A binder for the viral DUF7352 domain-containing protein had to satisfy a chemically mixed surface. The site, built from strands and loops, placed hydrophobic side chains that favor burial beside charged groups and backbone amides that need water or polar partners.

Target sequence: MKTIHRFPLRFIGDTELDLPKSAQVLSLTLHPNGQSMLYCVVDEGDTNKRKVTVRGIMTGEGFELEELGRVPFFLGTLNSLDGFVSHFFITEDTKFHIKRIDHV

Starting design, a helical minibinder of 93 residues: GKLREYDKLFEKALKGASPEVKRLARRARRDIKRFVREMRRKAKKGISEEEFYREIRRARREFLKRYRGPDPKMYYLLAILLYGYLSPDVIYD

This is the structural model for those sequences.
């Protein structure tokens, strides 16, 4: 049986998460209170975890491509309530552990 | 902690900014740090999540109005201040 969990993200910089191994990325959205949220579909009762880092990078911010890992995984872009823009990536150096649930 | 992380990011972002932008951005950082100290005191006394984010949103609007300018460097520096420094990670650190 599946369920949906949410994980708050820093708008800028790295967020370290302990995600269920069953986690599949569903969506990235802004909570009405202004927090950035990552929603994942997970298996109910999954106690197996893995560490995942999510990085928010601002439009115009300089970065080195290598900082995103060998196979960068783009999650999406959020506009803050005040019009700032951040782009979110999983920086894990493993290519098959996190997948977006179905192509949309 | 987390404040030091954002200080490093802020100083990196200042590189190449005009003297005027550096002066304004550093003034804004001083004001933001003062507000962070105020929020830390409120957090210690117990503040609801709703009230916390209401205060943060209000402050972001006020600081943006005060310090917004046309320079792209200032835009990025303000983002670090308003979304890095003014965050639960810094305030509840």
């Amino acid at each position: 049986m599946k369920t949906i969990h949410r994980f708050p993200l820093r708008f800028i910089g790295d967020t370290e998460l302990d995600l269920p191994k069953s986690a599949q990325v569903l969506s990235l959205t802004l909570h009405p209170n202004g927090q950035s949220m990552l929603y994942c579909v997970v298996d109910e009762g999954d106690t197996n975890k893995r560490k995942v880092t999510v990085r928010g990078i601002m439009t115009g911010e300089g970065f080195e491509l290598e900082e995103l890992g060998r196979v960068p995984f783009f999650l999406g872009t959020l506009n803050s309530l005040d019009g700032f823009v951040s782009h979110f990536f999983i920086t894990e150096d493993t290519k098959f552990h996190i997948k977006r649930i179905d192509h949309v | 902690g987390k404040l030091r992380e954002y200080d490093k990011l802020f100083e990196k972002a200042l590189k190449g900014a005009s003297p005027e932008v550096k002066r304004l951005a550093r003034r804004a950082r001083r004001d933001i740090k003062r507000f962070v100290r105020e929020m830390r005191r409120k957090a210690k006394k117990g503040i609801s999540e709703e009230e916390f984010y209401r205060e943060i949103r209000r402050a972001r609007r006020e600081f943006l109005k005060r310090y917004r300018g046309p320079d792209p460097k200032m835009y990025y520096l303000l983002a670090i201040l308003l979304y890095g420094y003014l965050s639960p990670d810094v305030i509840y650190d």

All structures and effects on binding were computed, so they are presumably sensible estimates but not measurements. Each mutant was made from, and compared with, the running best.

## R57Q/L64V

Both substitutions lay in binder helix 3. R57 had hydrogen-bonded to the backbone of target N33 and rested against target L81, while L64 had touched target F84. The mutant was expected to be a stronger binder and became the running best. Q57 kept both interactions and also packed against N33, and V64 still reached F84. Binder L78 now touched F84 too, and binder Y75 bonded to the backbone of target G83, although binder E5 lost its salt bridge to target R10. The shorter side chains may together have let helix 4 settle closer.

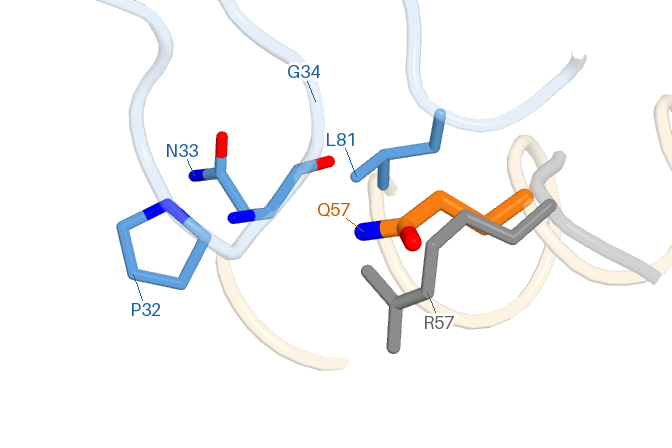
R57Q near target P32, N33 and L81, with the old side chain gray, the new one orange and target residues blue. Dashes in these pictures mark polar contacts in a single prediction; the text goes by what most predictions agree on, which may be fewer bonds.

## R68Y/L78M

Binder R68, in a loop, had grazed target D82, and L78, in helix 4, had lain against target F84. A weaker binder was predicted. M78 retained that contact, but Y68 found no stable partner and binder Y75 lost its bond to target G83. Removing a positive charge near D82 may have contributed.

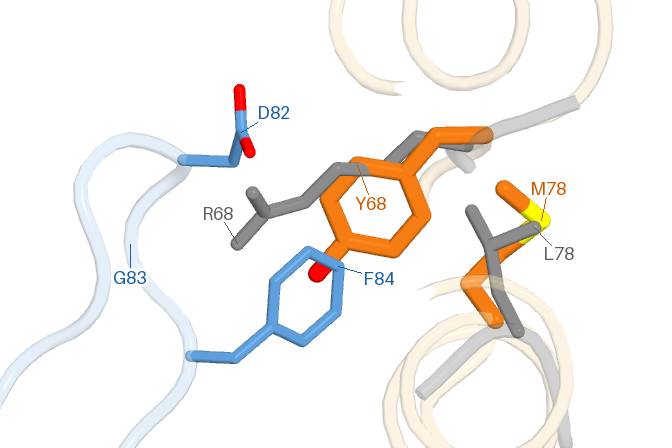
R68Y/L78M beside target D82, G83 and F84.

## Y75V/A79D/D89N

In helix 4, Y75 and A79 had both touched target M58 and F84, and Y75 had bonded to the backbone of target G83 and V85. D89, in helix 5, had formed a salt bridge with target R10. This mutant was expected to be a far weaker binder. It could not be placed reliably on the target. A carboxylate at position 79, facing hydrophobic side chains, was a plausible cause but was not tested alone.

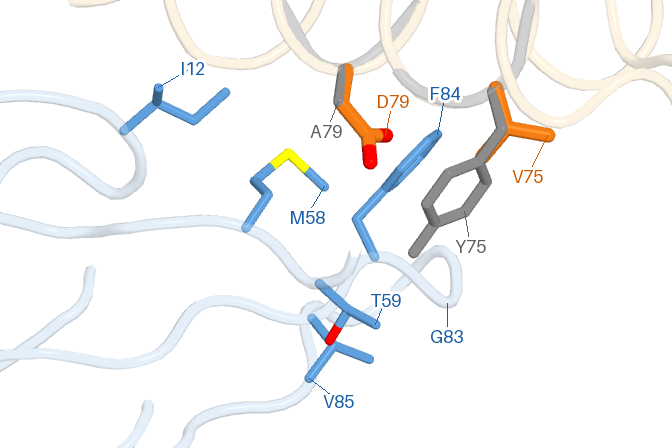
Y75V/A79D laid onto the earlier design's pose, near target M58, G83, F84 and V85.

## R60A/Y75R/Y83T

R60, in helix 3, had only brushed target D82, and Y75 had held its packing and backbone bonds. Y83, in helix 4, had contacted target F11, I12, S80 and F84 and hydrogen-bonded to target S80 and D82. Predicted binding was essentially unchanged, and the running best was retained. The binder shifted, with A60 meeting target L81, T83 touching F11 and F84, and R75 making no lasting contact. New contacts from helix 1 to target R10 may have offset the losses.

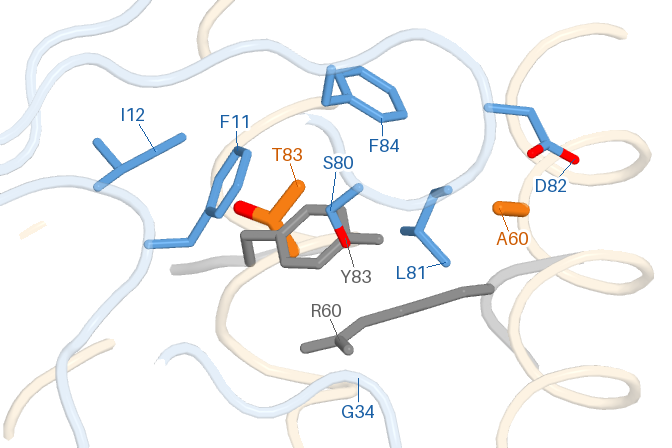
R60A/Y83T among target F11, S80, L81, D82 and F84.

## A79V

The methyl group of binder A79 had sat against target M58 and F84. With valine there, the design was expected to be a weaker binder. V79 kept both neighbors and also reached target F11 and I12, so lost contacts did not explain the result. The branched side chain may have crowded a tight space.

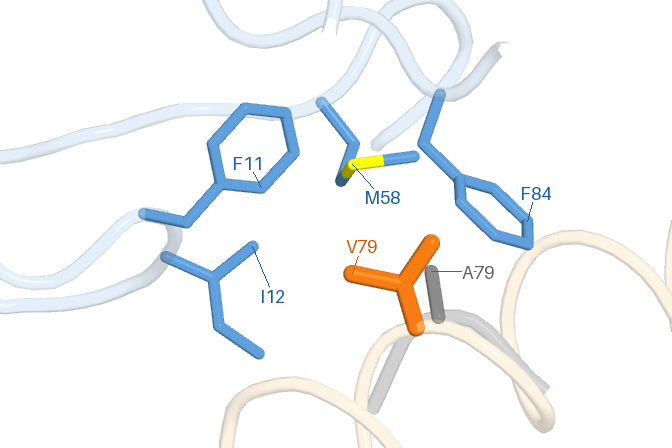
A79V among target F11, I12, M58 and F84.

## E49D/Y75F

E49, in helix 3, had scarcely reached target Q35, whereas Y75 had combined hydrophobic packing with bonds to the target backbone. The pair was predicted to weaken binding. D49 had no steady partner, F75 retained only target F84, and binder Q57 left target L81. Loss of the tyrosine hydroxyl was a possible reason, though its effect was not separated from that of E49D.

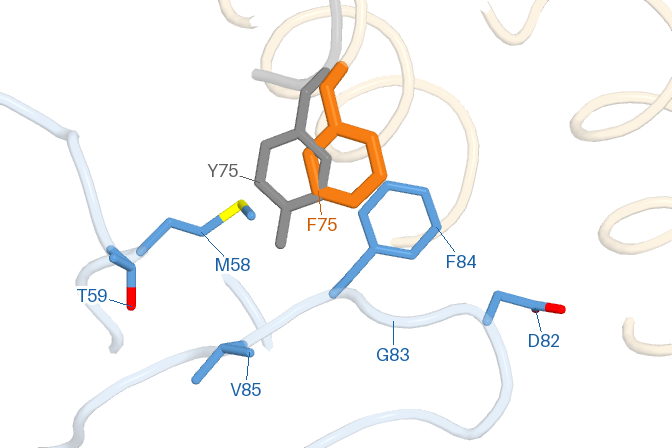
Y75F near target M58, G83, F84 and V85.

## Y83L

Binder Y83 had offered its ring to target F11, I12 and F84 while hydrogen-bonding to target S80 and D82. Leucine was expected to make a far weaker binder. L83 still touched F11, S80 and F84 but formed neither hydrogen bond, suggesting that hydrophobic bulk alone could not replace tyrosine in this pose.

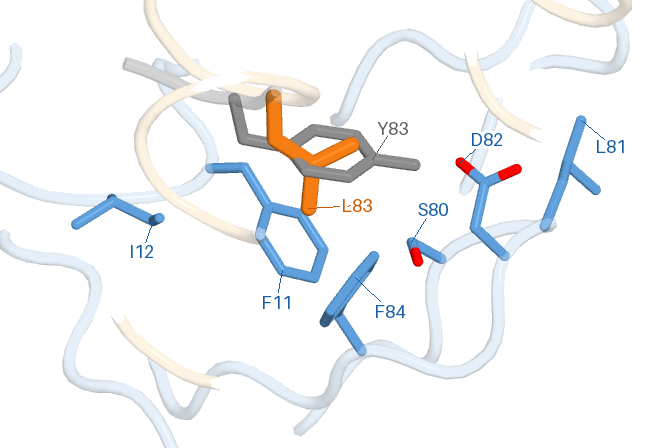
Y83L among target F11, I12, S80, D82 and F84.

## Y76R

Y76, in helix 4, had leaned on target M58 and E61 and hydrogen-bonded to the latter. The mutant was expected to bind about equally well and was not carried forward. R76 touched only E61, and its complementary charge may have made up for the reduced contact.

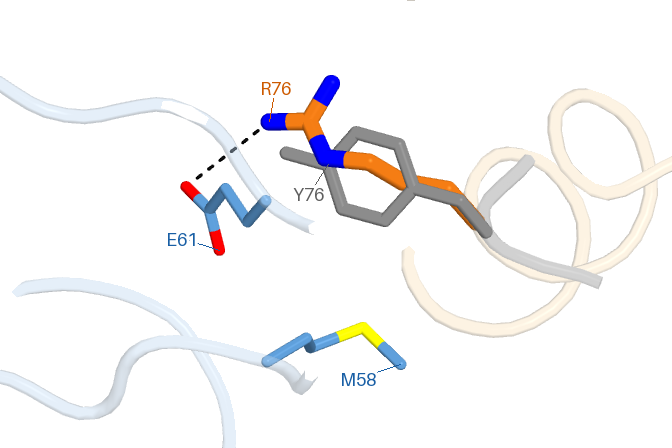
Y76R beside target M58 and E61.

## Y53F

In helix 3, Y53 had covered target N33 and Q35, with a hydrogen bond to Q35. Little changed in predicted binding, and the running best stood. F53 preserved the packing without the bond, so the hydroxyl appeared to add little, perhaps because water could serve Q35 equally well.

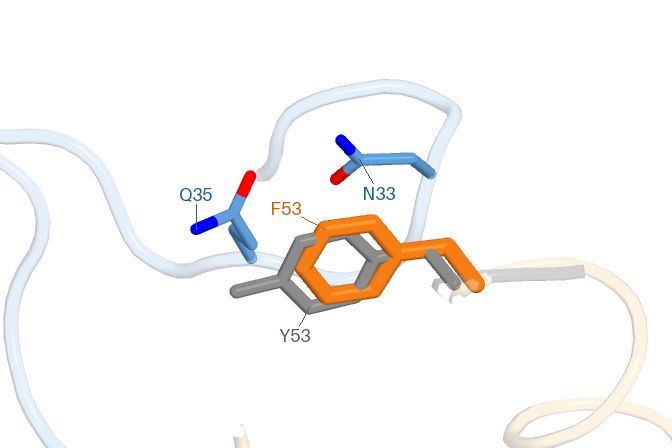
Y53F beside target N33 and Q35.

## Y53L/Y75G/Y83I

These binder tyrosines had spanned the site, with Y53 at target N33 and Q35, Y75 at target M58 and F84, and Y83 around target F11 and S80. The prediction was for a much weaker binder. No dependable pose emerged, probably because so much aromatic surface and hydrogen bonding vanished at once.

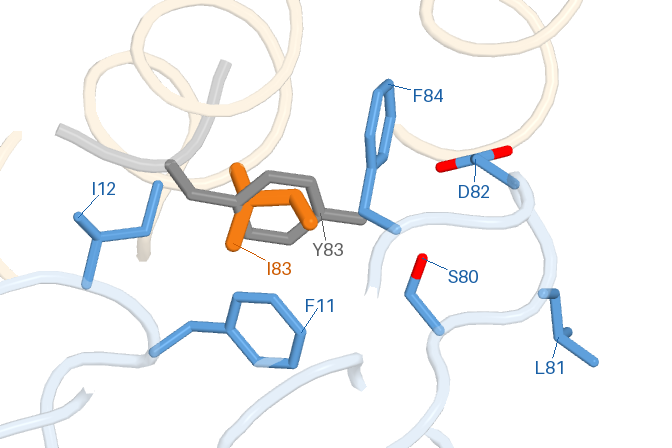
Y83I shown with target F11, S80, D82 and F84.

## R68Y/A79V

Binder R68 had lightly touched target D82, and A79 had fitted against target M58 and F84. Together the substitutions were expected to give a far weaker binder. V79 added target I12, Y68 held no steady contact, and binder Y75 lost its bond to target G83. Since the decline exceeded that of A79V alone, R68Y probably carried a cost of its own.

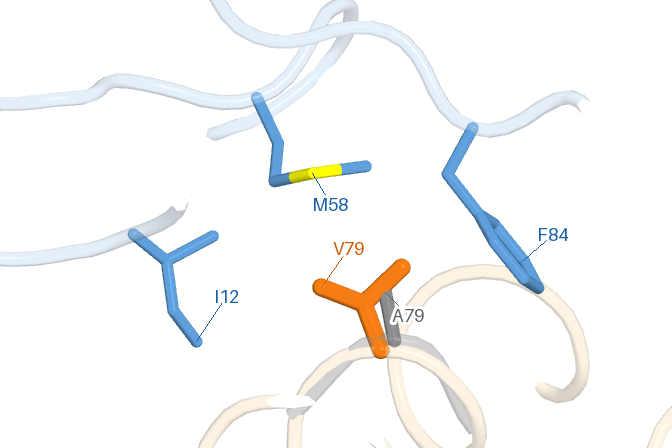
A79V near target I12, M58 and F84.

## Y76K/Y83F

Binder Y76 had hydrogen-bonded to target E61, and Y83 to target S80 and D82. This mutant was expected to be a weaker binder. K76 gained a salt bridge to E61, while F83 kept much of the ring packing but neither hydrogen bond, and binder Y53 lost target Q35. The missing hydroxyl at position 83 was the likelier cause, given the tolerance of arginine at 76, but it was not isolated.

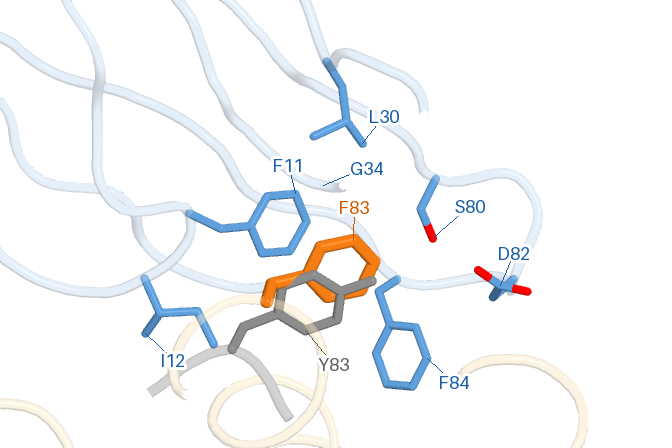
Y83F among target F11, G34, S80, D82 and F84.

## D89W

Binder D89 had packed against target R10 and paired with its charge. Tryptophan was expected to make a stronger binder, and this mutant became the running best. W89 lay along target P8, L9 and R10, while binder E5 regained its salt bridge to R10. The broad indole probably offered more through packing than the aspartate had through charge.

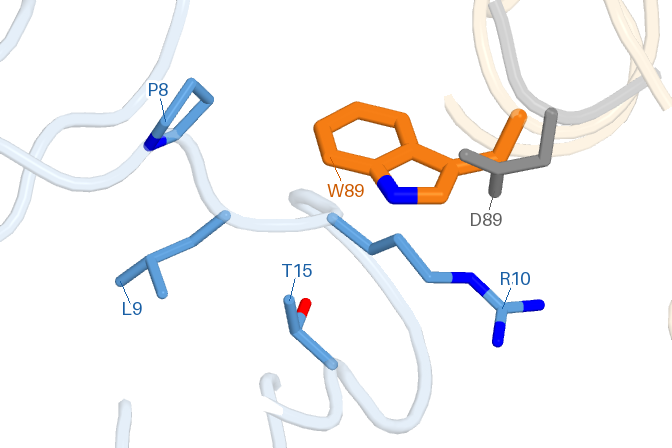
D89W near target P8, L9 and R10.

## V64F/W89Y

Binder V64 had touched target D82 and F84, and W89 had covered target P8 through R10. Predicted binding weakened. F64 kept only F84, Y89 traded packing on P8 for a bond to its backbone, and binder Y83 lost its bond to target S80. Either extra bulk at 64 or the smaller ring at 89 could have been responsible.

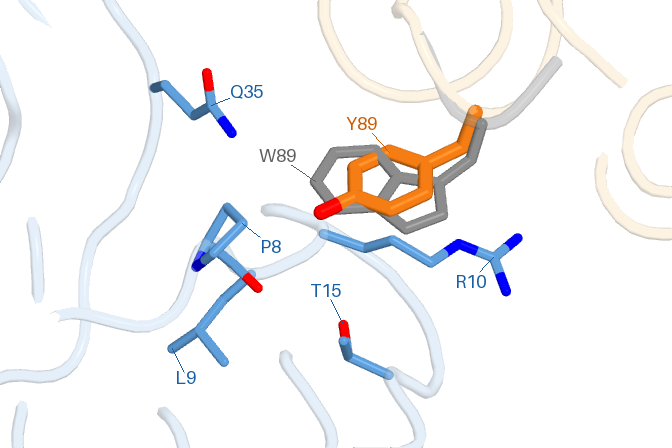
W89Y near target P8, L9 and R10.

## K73I/Y75I/Y76R

Within helix 4, K73 had made no lasting contact, Y75 had touched target F84 and bonded to the backbone of target G83, and Y76 had rested on target M58 and E61. The combination was expected to be a stronger binder, and all three substitutions entered the running best. I73 remained off the interface, I75 kept F84, and R76 met M58 and target G60. Binder I80 took over contact with M58 from binder A79. Repacking around the methionine may have helped, although no single substitution could be credited.

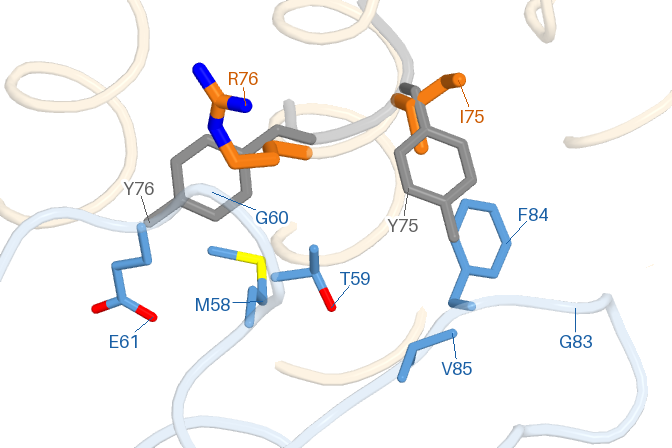
Y75I/Y76R among target M58, G60, E61, G83 and F84.

## R61H

R61, in helix 3, had made only glancing contact with target D82. The mutant was expected to be neither stronger nor weaker as a binder and was not kept. H61 was just as marginal, consistent with a peripheral position.

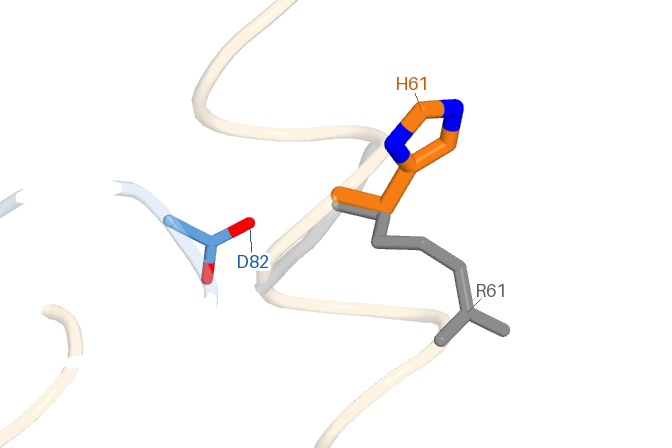
R61H beside target D82.

## E5W/Y83I

E5, in helix 1, had formed a salt bridge with target R10, and Y83 had maintained its packing and its bonds to target S80 and D82. A far weaker binder was expected. The complex could not be modelled with confidence. The earlier Y83L result pointed toward the lost tyrosine, though removing the salt bridge may have added to the cost.

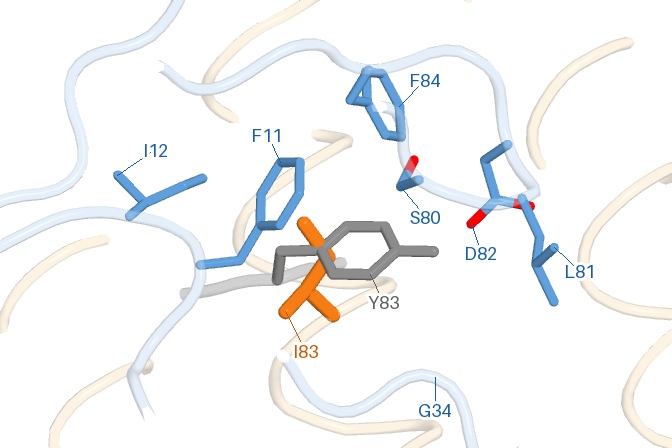
Y83I shown with target F11, I12, S80, D82 and F84.

## W89D

This substitution restored the original aspartate where binder W89 had spread over target P8, L9 and R10. The reversion was expected to be a weaker binder. D89 recovered its salt bridge to R10 but gave up P8 and L9, supporting the value of broad packing in a second background.

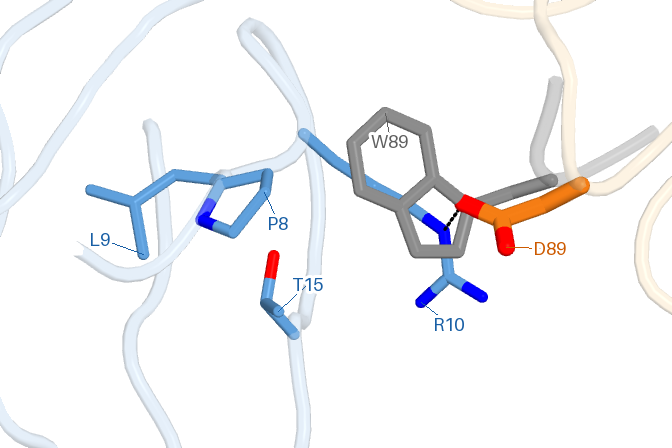
W89D near target P8, L9 and R10.

## R40K/I80L/Y83G

R40, in helix 2, had lacked a steady target partner. Binder I80 had touched target M58, and Y83 had engaged target F11, S80, D82 and F84. Binding was predicted to fall sharply. K40 remained uninvolved and L80 added target I12, but G83 only skimmed F11 and I12. A new salt bridge from binder R60 to D82 apparently could not offset the losses, of which the tyrosine was probably the largest.

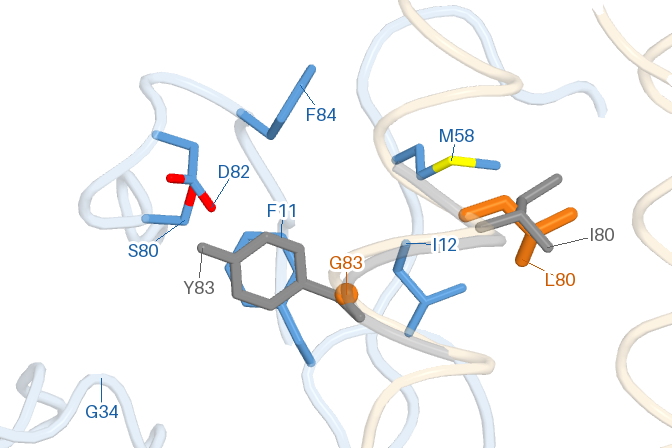
I80L/Y83G among target F11, I12, M58, S80, D82 and F84.

## The resulting design and the site's preferences

The best design overall carried R57Q/L64V/K73I/Y75I/Y76R/D89W. It was expected to be a far stronger binder than the starting design, and its interface was modelled with confidence.

Final sequence: GKLREYDKLFEKALKGASPEVKRLARRARRDIKRFVREMRRKAKKGISEEEFYREIQRARREFVKRYRGPDPIMIRLLAILLYGYLSPWVIYD

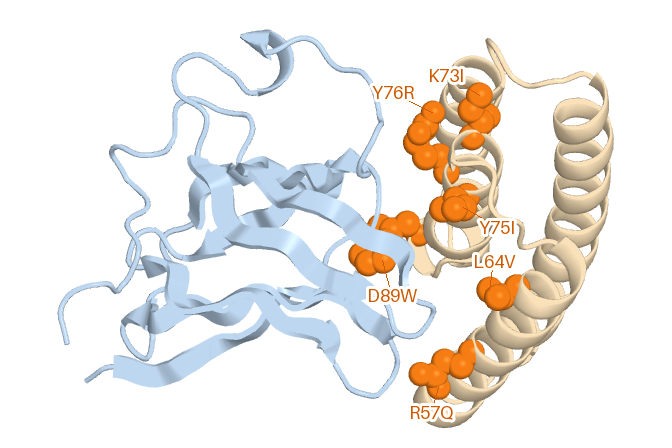
The final complex, with the target pale blue, the binder pale orange and side chains that differ from the start as orange spheres.

The predictions favored a hydrophobic collar around target F84, formed by binder V64, I75, L78, A79, L82 and Y83. Tyrosine suited position 83, where it combined ring packing with hydrogen bonds to target S80 and D82. Every mutant that replaced it was predicted to bind more weakly, except one with threonine, two other substitutions and a shifted pose. Position 79 favored the small alanine, whereas position 75 could do without an aromatic ring.

Around this center, the predictions favored tryptophan over aspartate at binder position 89, covering target P8 through R10 while binder E5 supplied the countercharge. Binder R76 and I80 covered target M58, binder Q57 bonded to the backbone of target P32 and N33, and either tyrosine or phenylalanine served at position 53. The changes to avoid were loss of Y83 and added bulk at 79 and, less certainly because they came only in combinations, a charge at 79, tyrosine in place of R68 and a large ring at 64.